The target is a hemerythrin-like domain-containing protein from Acinetobacter.

Target sequence: MNIFEALRESHRIQKDLSEQLIHTSGDTPERRKIFILLKNELFAHAVAEDRYFYIPLMMTDSGLNITRLALAEYQEMEAILNSLEQTDFSHSRWLVLAKRLSETVSGHINQKEQTFFMKAGKILDENQKITLAKKYLSEYKKYKAKQIMSLVG

Starting minibinder sequence: GQEEKDRIFIESMAKLRINLYLAVKARKELIAAGYDPEITKSAADRLVREAINAHLEALKTGEFKLDLTEDEAIEIVKKYIKELTQ

In silico complex, binder last:
Amino acid sequence: MNIFEALRESHRIQKDLSEQLIHTSGDTPERRKIFILLKNELFAHAVAEDRYFYIPLMMTDSGLNITRLALAEYQEMEAILNSLEQTDFSHSRWLVLAKRLSETVSGHINQKEQTFFMKAGKILDENQKITLAKKYLSEYKKYKAKQIMSLVG
Amino acid sequence: GQEEKDRIFIESMAKLRINLYLAVKARKELIAAGYDPEITKSAADRLVREAINAHLEALKTGEFKLDLTEDEAIEIVKKYIKELTQ
Repeated sequence: MNIFEALRESHRIQKDLSEQLIHTSGDTPERRKIFILLKNELFAHAVAEDRYFYIPLMMTDSGLNITRLALAEYQEMEAILNSLEQTDFSHSRWLVLAKRLSETVSGHINQKEQTFFMKAGKILDENQKITLAKKYLSEYKKYKAKQIMSLVG
Repeated sequence: GQEEKDRIFIESMAKLRINLYLAVKARKELIAAGYDPEITKSAADRLVREAINAHLEALKTGEFKLDLTEDEAIEIVKKYIKELTQ
């Protein structure tokens, strides 16, 4: 498994959860559960992706050029998540924000998988692709487990 | 311990993302104000590299020393443009 295959697995989960979220109605246990699962997935993916994908790429001039815009775009997603947490889950505005989040998630994933991964693949060598996948998955699983522990407590 | 190291990484990465955003914004605003697009890109990229170095130092020291406002980022990029054109 290389880093691109590992990242795509989280991307599938993100797309699936964001699609499920926009088909919920009202303040229900279902809506709240899907939102928590999506937020946890986005966080675990982002931390691991930062550490074991974006940072290694930024250590080269060519990798810096392609990565800086992707990192800047993360703030938009975080702002939408914060707005959803501060908005009444039953209000019509909540679903508007959730649809905006879903569109933002899908747009970032599509651009990464169609364009960014090809450019990153020319920068990373084959050993890096394998090593970074192992490190990414270990970090990703750690943060997924921490979120489960937080919910239990 | 490991939990403190993880907190430092997350915090310094959050600050790195803000500084990268500010560098992108400063570049766009300065180009719109008439600064040369390629020189301004080079100056903004220097600020991005400094933000990355500050993140790497924070992993060692526990302190992220590059904490910019929007105005400060613009002035730094202007300074670097001046250095590149002299």

All structures and effects on binding are computed rather than measured, and reflect a prediction model's assessment of the interface.

## Round 1: p.Leu16Phe

The swap p.Leu16Phe enlarges a residue in the binder's first helix that only grazes target Ile55 and Met58. It is predicted to be neutral, and the starting design remains the template, the best design so far. Phe16 packs against both residues, but the closer contact brings no evident advantage.

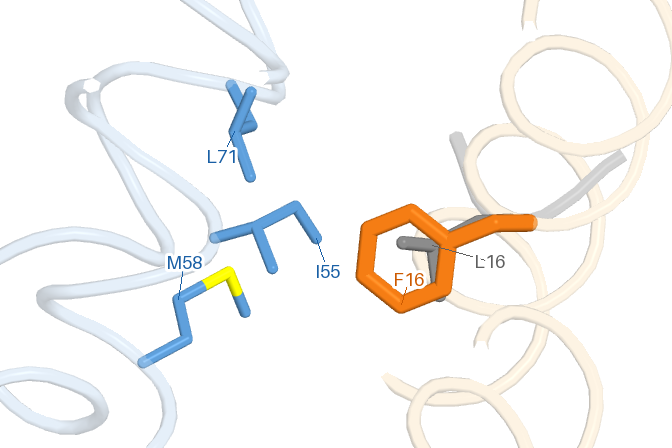
The p.Leu16Phe swap, with the old side chain in gray, the new one in orange and target Ile55, Met58 and Leu71 in blue. Only one of the repeated predictions is pictured each time, with dashes for its possible hydrogen bonds; a bond that most other predictions lack is treated as absent in the text.

## Round 2: p.Ile18His

Also in helix 1, p.Ile18His replaces an isoleucine in marginal contact with target Gln75. Predicted affinity is essentially unchanged, and the template keeps Ile18. His18 forms a hydrogen bond to Gln75, which may do little more than replace bonds to water.

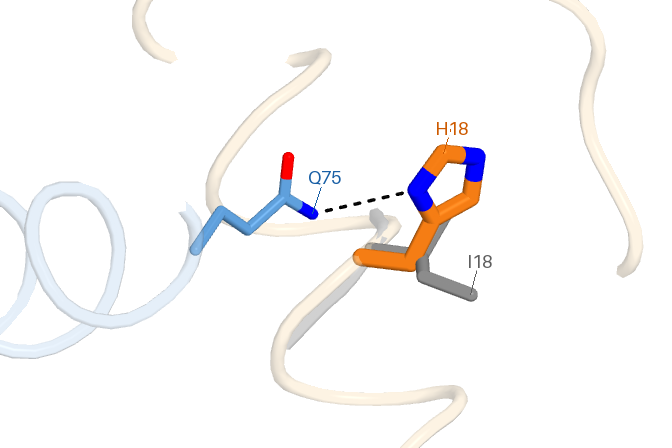
The p.Ile18His swap beside target Gln75.

## Round 3: p.Leu16Met

With p.Leu16Met, a flexible, unbranched side chain replaces the leucine that brushes target Ile55 and Met58. The variant is a poorer predicted binder and is set aside. The model cannot place it on the target with confidence, so there are no reliable contacts to explain the result.

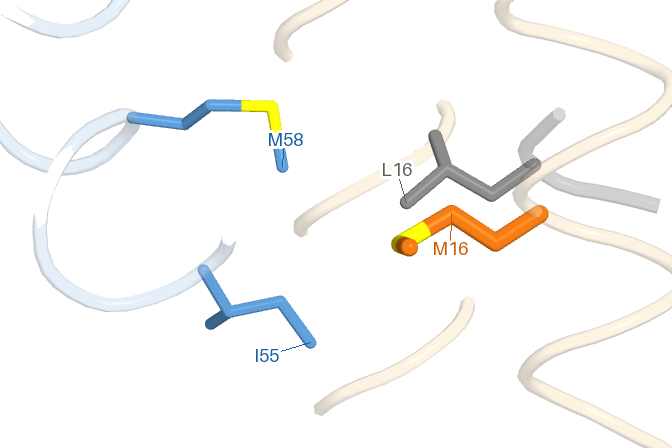
The p.Leu16Met swap with target Ile55 and Met58.

## Round 4: p.Leu20Thr

Binder Leu20, in helix 1, rests against target Leu71, and p.Leu20Thr makes it smaller and more polar. The swap is expected to enhance affinity greatly, and the variant becomes the template. Thr20 keeps the Leu71 contact and adds target Arg68, while binder Tyr21 now meets target Ala72. A shorter side chain may let the helix settle closer to the target.

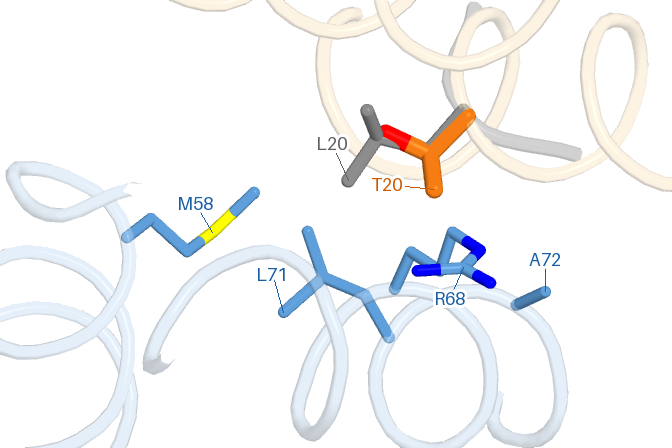
The p.Leu20Thr swap among target Met58, Arg68, Leu71 and Ala72.

## Round 5: p.Arg27Glu

The swap p.Arg27Glu reverses the charge of a helix 1 arginine that lies near the likewise positive target Arg68. By the model, the variant is about as likely to bind as the template, which stays in place. Glu27 forms a salt bridge with Arg68, and binder Lys41 packs against the same residue. These contacts look favorable and do not explain the flat outcome.

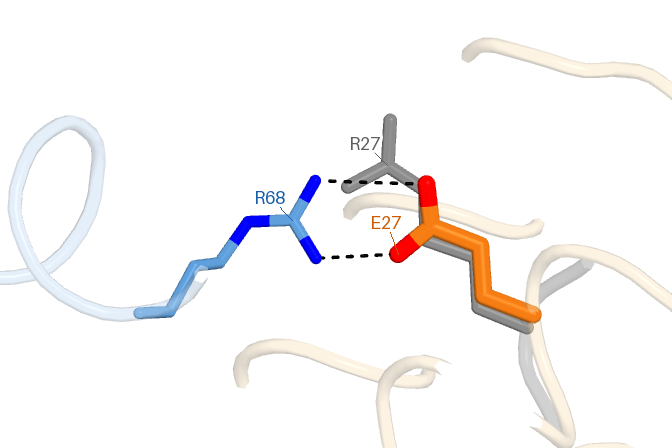
The p.Arg27Glu swap next to target Arg68.

## Round 6: p.Arg49Tyr

In the binder's second helix, p.Arg49Tyr removes an arginine that makes a salt bridge with target Asp61 and lies against target Leu64. The swap is predicted to be deleterious and is not kept. Tyr49 retains the Leu64 contact and hydrogen bonds to both the backbone and side chain of Asp61, and binder Asp45 also reaches Leu64. Bonds from an uncharged residue probably fail to make up for the lost charge pair.

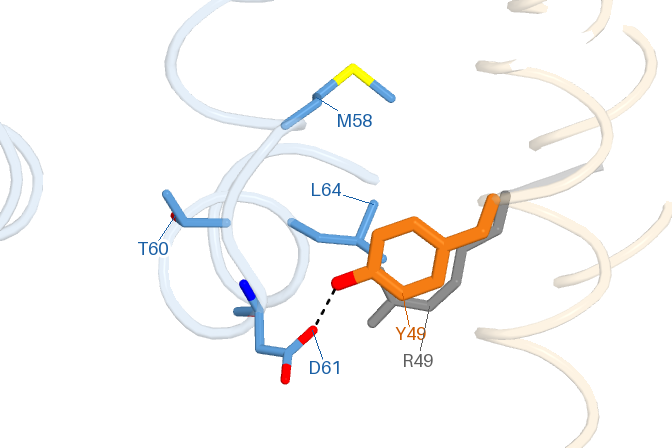
The p.Arg49Tyr swap with target Met58, Thr60, Asp61 and Leu64.

## Round 7: p.Asp45Leu and p.Arg49Glu

Two helix 2 swaps come together. The first, p.Asp45Leu, removes a salt bridge partner of target Arg68, while p.Arg49Glu reverses the charge facing target Asp61 and Leu64. The variant is far less likely to bind, by the model, and the template is retained.

The binder adopts a different pose, in which Leu45 only skims target Met59 and Glu49 scarcely reaches target Arg51. Losing both salt bridges and placing an acid near Asp61 plausibly disfavors the original arrangement, although the effects of the swaps cannot be separated.

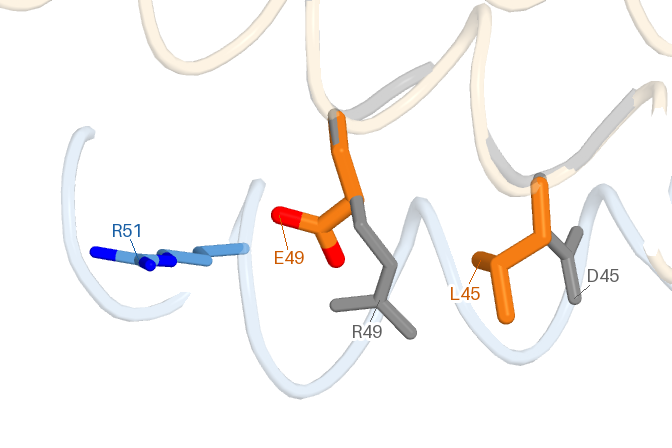
The p.Asp45Leu and p.Arg49Glu swaps with target Arg51, the old binder overlaid on the new pose.

## Round 8: p.Arg17Lys and p.Arg27Glu

This round pairs p.Arg17Lys with p.Arg27Glu in helix 1. Binder Arg17 forms a salt bridge with target Asp50, hydrogen bonds to the backbone of target Leu71, and lies against Leu71 and Tyr74 of the target. Binder Arg27 sits near target Arg68. The variant is a better predicted binder, and both swaps enter the template.

Lys17 keeps the salt bridge and packing but loses the backbone bond. Glu27 pairs with Arg68, which binder Lys41 now touches too. Because p.Arg27Glu alone is neutral in round 5, the gain seems to require Lys17, by itself or together with Glu27. Its slimmer tip may fit the site more easily.

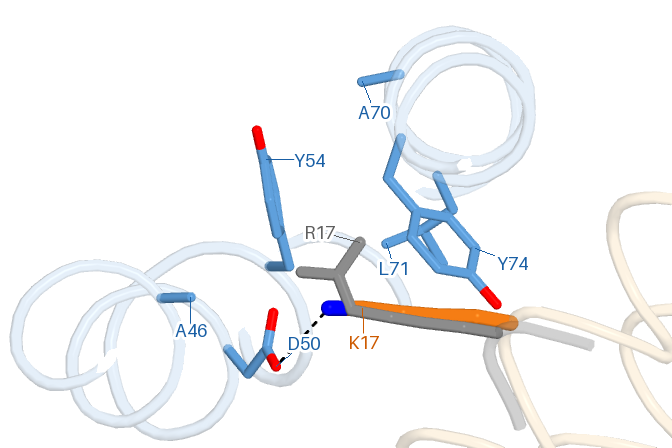
The p.Arg17Lys swap amid target residues including Asp50, Leu71 and Tyr74.

## Round 9: p.Ile10Met and p.His55Val

Here p.Ile10Met alters a helix 1 residue nestled against target Val47 and Tyr143, and p.His55Val alters a helix 2 residue that hardly contacts target Ile55. The pair is expected to reduce affinity and is not carried forward. Met10 adds target Phe43 to its contacts, and Val55 has no stable partner. Target Leu71 loses its contact with binder Met13 and gains one with binder Leu16. This repacking may be unfavorable, but the round isolates neither swap.

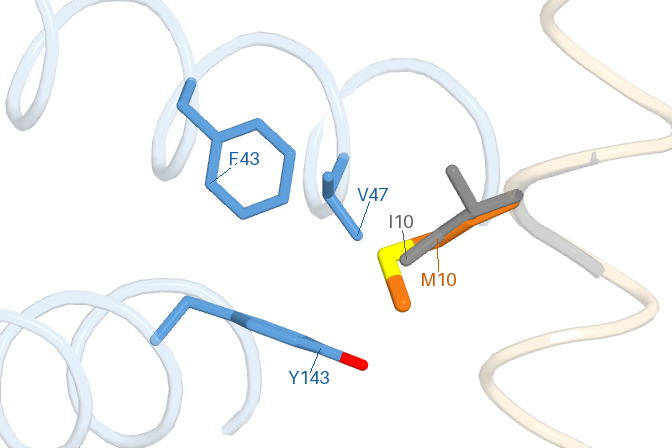
The p.Ile10Met swap with target Phe43, Val47 and Tyr143.

## Round 10: p.Asp45Met

The swap p.Asp45Met replaces the helix 2 aspartate that pairs with target Arg68 and, in this template, touches target Leu64. It is predicted to be beneficial and joins the template. Met45 lies across target Leu64, Asn65 and Arg68. Binder Val48 also gains contact with Arg68, and the charge of binder Lys41 no longer sits close to that arginine.

Broader packing probably outweighs the lost salt bridge, especially as binder Glu27 now offers Arg68 a countercharge. The Leu45 variant of round 7 lacks that glutamate and also carries Glu49, which may account for the contrast.

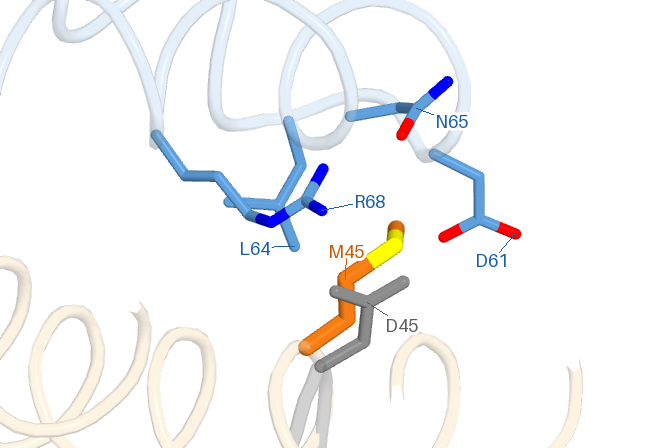
The p.Asp45Met swap alongside target Asp61, Leu64, Asn65 and Arg68.

## Round 11: p.Val24Tyr

In helix 1, p.Val24Tyr puts a large aromatic ring where valine contacts target Arg68, Leu69 and Ala72. The model rates the variant less likely to bind, so Val24 stays. Tyr24 keeps Leu69 and Ala72, but both it and binder Val48 lose their packing with Arg68. The ring is probably too bulky to preserve the fit around that arginine.

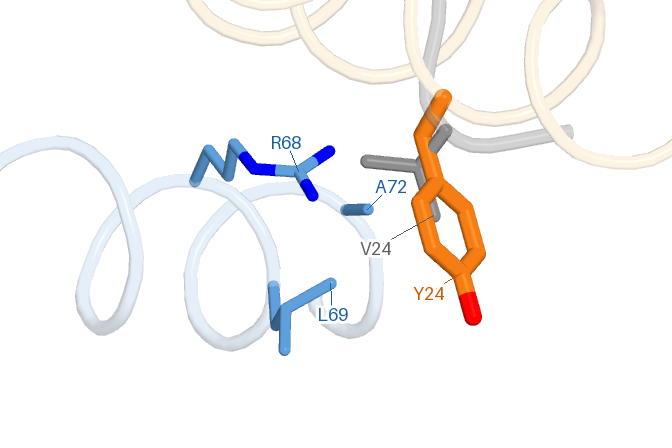
The p.Val24Tyr swap with target Arg68, Leu69 and Ala72.

## Round 12: p.Phe9His and p.Lys17Asn

Both p.Phe9His and p.Lys17Asn fall in helix 1. Phe9 leans on target Asp50 and Arg51, while Lys17 pairs with Asp50 and contacts target Leu71 and Tyr74. The result is a poorer predicted binder, and neither swap is kept.

His9 touches only Arg51, and Asn17 makes only a hydrogen bond to Asp50. Binder Asp6 trades its salt bridge with Arg51 for one with target Lys146, binder Ile10 gains target Phe43, and binder Val24 loses target Leu69. Reduced packing and charge pairing around Asp50 are a likely cause, to which either swap could contribute.

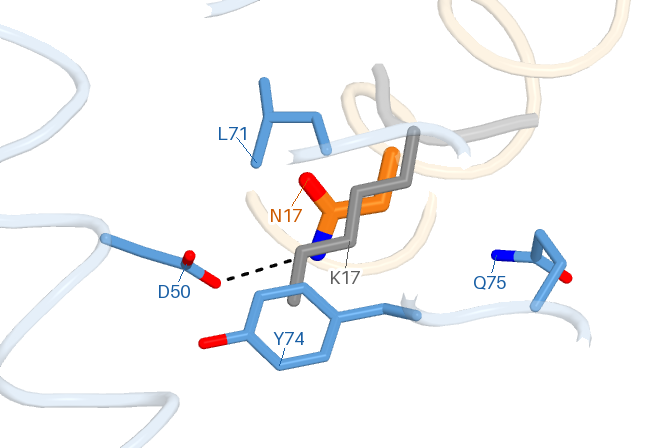
The p.Lys17Asn swap with target Asp50, Leu71, Tyr74 and Gln75.

## Round 13: p.His55Val

Now made alone, p.His55Val removes the binder histidine that lightly touches target Ile55. No real change in affinity is expected, and the template stands. Val55 again makes no lasting contact, while binder Ile10 gains target Phe43 and binder Met13 loses target Leu71. The loss in round 9 therefore more likely stems from Met10 or the combination, although the templates differ.

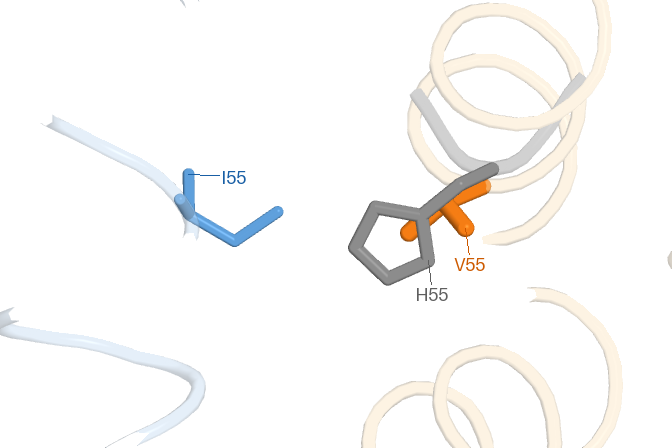
The binder's p.His55Val swap with target Ile55.

## Round 14: p.Ile10Val

The swap p.Ile10Val trims one carbon from the helix 1 residue that contacts target Val47 and Tyr143. It is predicted to be neutral and is not adopted. Val10 keeps Val47 and exchanges Tyr143 for target Phe43, apparently an even trade between aromatic neighbors.

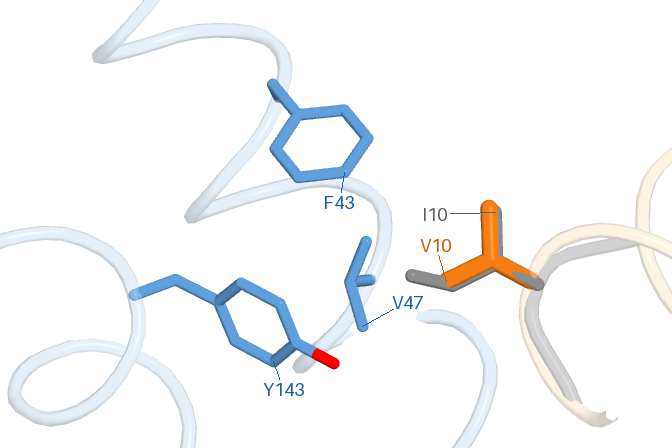
The p.Ile10Val swap near target Phe43, Val47 and Tyr143.

## Round 15: p.Gln2Asn

At the start of helix 1, p.Gln2Asn shortens a residue with no persistent target contact. The variant is a comparable predicted binder, and the template keeps Gln2. Asn2 also lacks a stable partner, consistent with a position outside the interface.

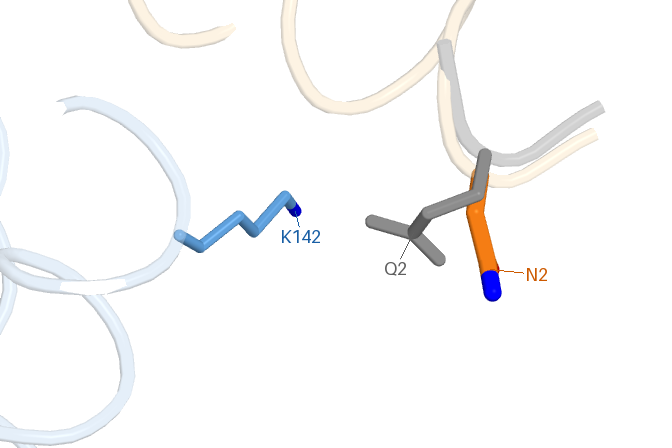
The p.Gln2Asn swap with target Lys142.

## Round 16: p.Ile52Leu

In helix 2, p.Ile52Leu moves the branch point of a side chain that rests on target Met58 and Leu64. The swap is expected to enhance affinity, and the variant becomes the template. Leu52 keeps only Met58, but binder Leu16 now packs against that methionine too, and binder Leu56 meets target Met59. The new shape may seat both helices better on this nonpolar patch, and leucine's greater helix propensity could also help.

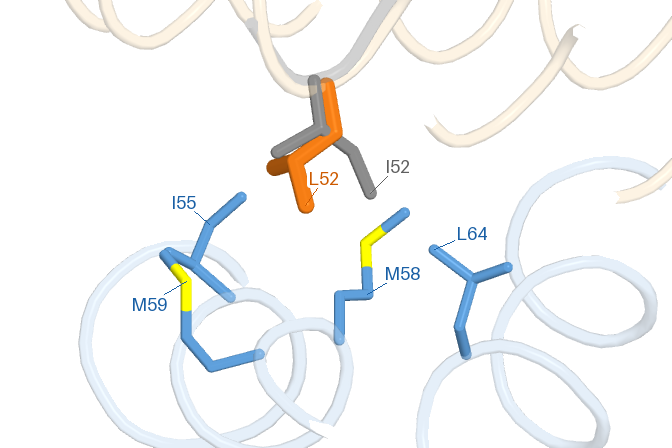
The p.Ile52Leu swap among target Ile55, Met58, Met59 and Leu64.

## Round 17: p.Ile18Met

The swap p.Ile18Met lengthens the helix 1 side chain that just reaches target Gln75. By the model, binding is about equally likely, and the template is unchanged. Met18 remains in glancing contact with Gln75, suggesting, as in round 2, a peripheral position.

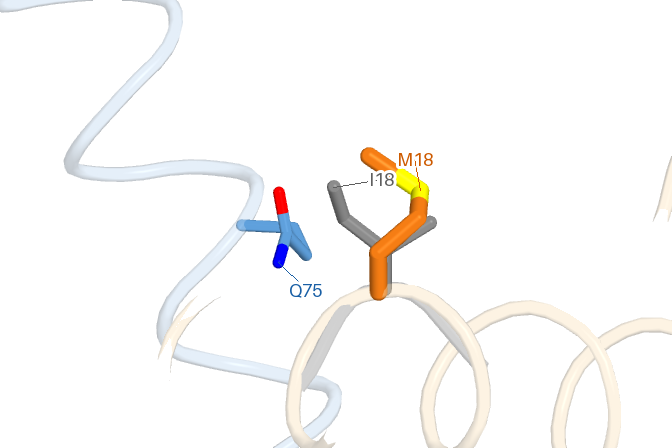
The p.Ile18Met swap beside target Gln75.

## The best design and what the target favors

The best design is the round 16 variant, which carries p.Arg17Lys, p.Leu20Thr, p.Arg27Glu, p.Asp45Met and p.Ile52Leu. It is a far better predicted binder than the starting design, and its interface is modelled with confidence.

Final sequence: GQEEKDRIFIESMAKLKINTYLAVKAEKELIAAGYDPEITKSAAMRLVREALNAHLEALKTGEFKLDLTEDEAIEIVKKYIKELTQ

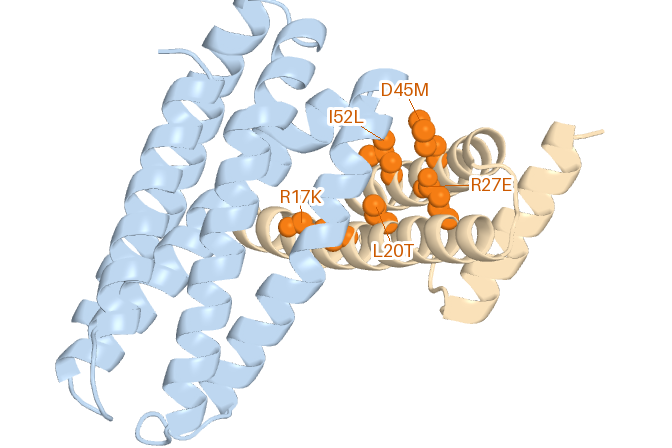
The whole final complex, with the target in pale blue, the binder in pale orange and side chains that differ from the start as orange spheres.

The predictions favor a binder that surrounds target Arg68 and its helical neighbors with closely fitted side chains. Compact residues suit binder positions 20 and 24, with threonine at 20 giving the largest predicted gain. Methionine at 45 and valine at 48 cover target Leu64 and Arg68, while glutamate at 27 supplies a countercharge, though it is neutral alone. Leucines at binder positions 16, 52 and 56 cover target Met58 and Met59.

The target's acids are best met, in these models, by positive side chains that also pack: binder Lys17 for target Asp50 and binder Arg49 for target Asp61. Earlier in helix 1, binder Phe9, Met13 and a branched isoleucine or valine at 10 provide nonpolar contact, and Asp6 pairs with target Arg51 and Lys142. The swaps tried singly at binder positions 2, 18 and 55 make little difference.

The predictions disfavor a bulky ring at binder position 24, methionine at 16, loss of the positive charge at 49, and replacing Phe9 and Lys17 together with smaller, uncharged polar residues. Methionine at 10 is also suspect, though it is tried only in combination.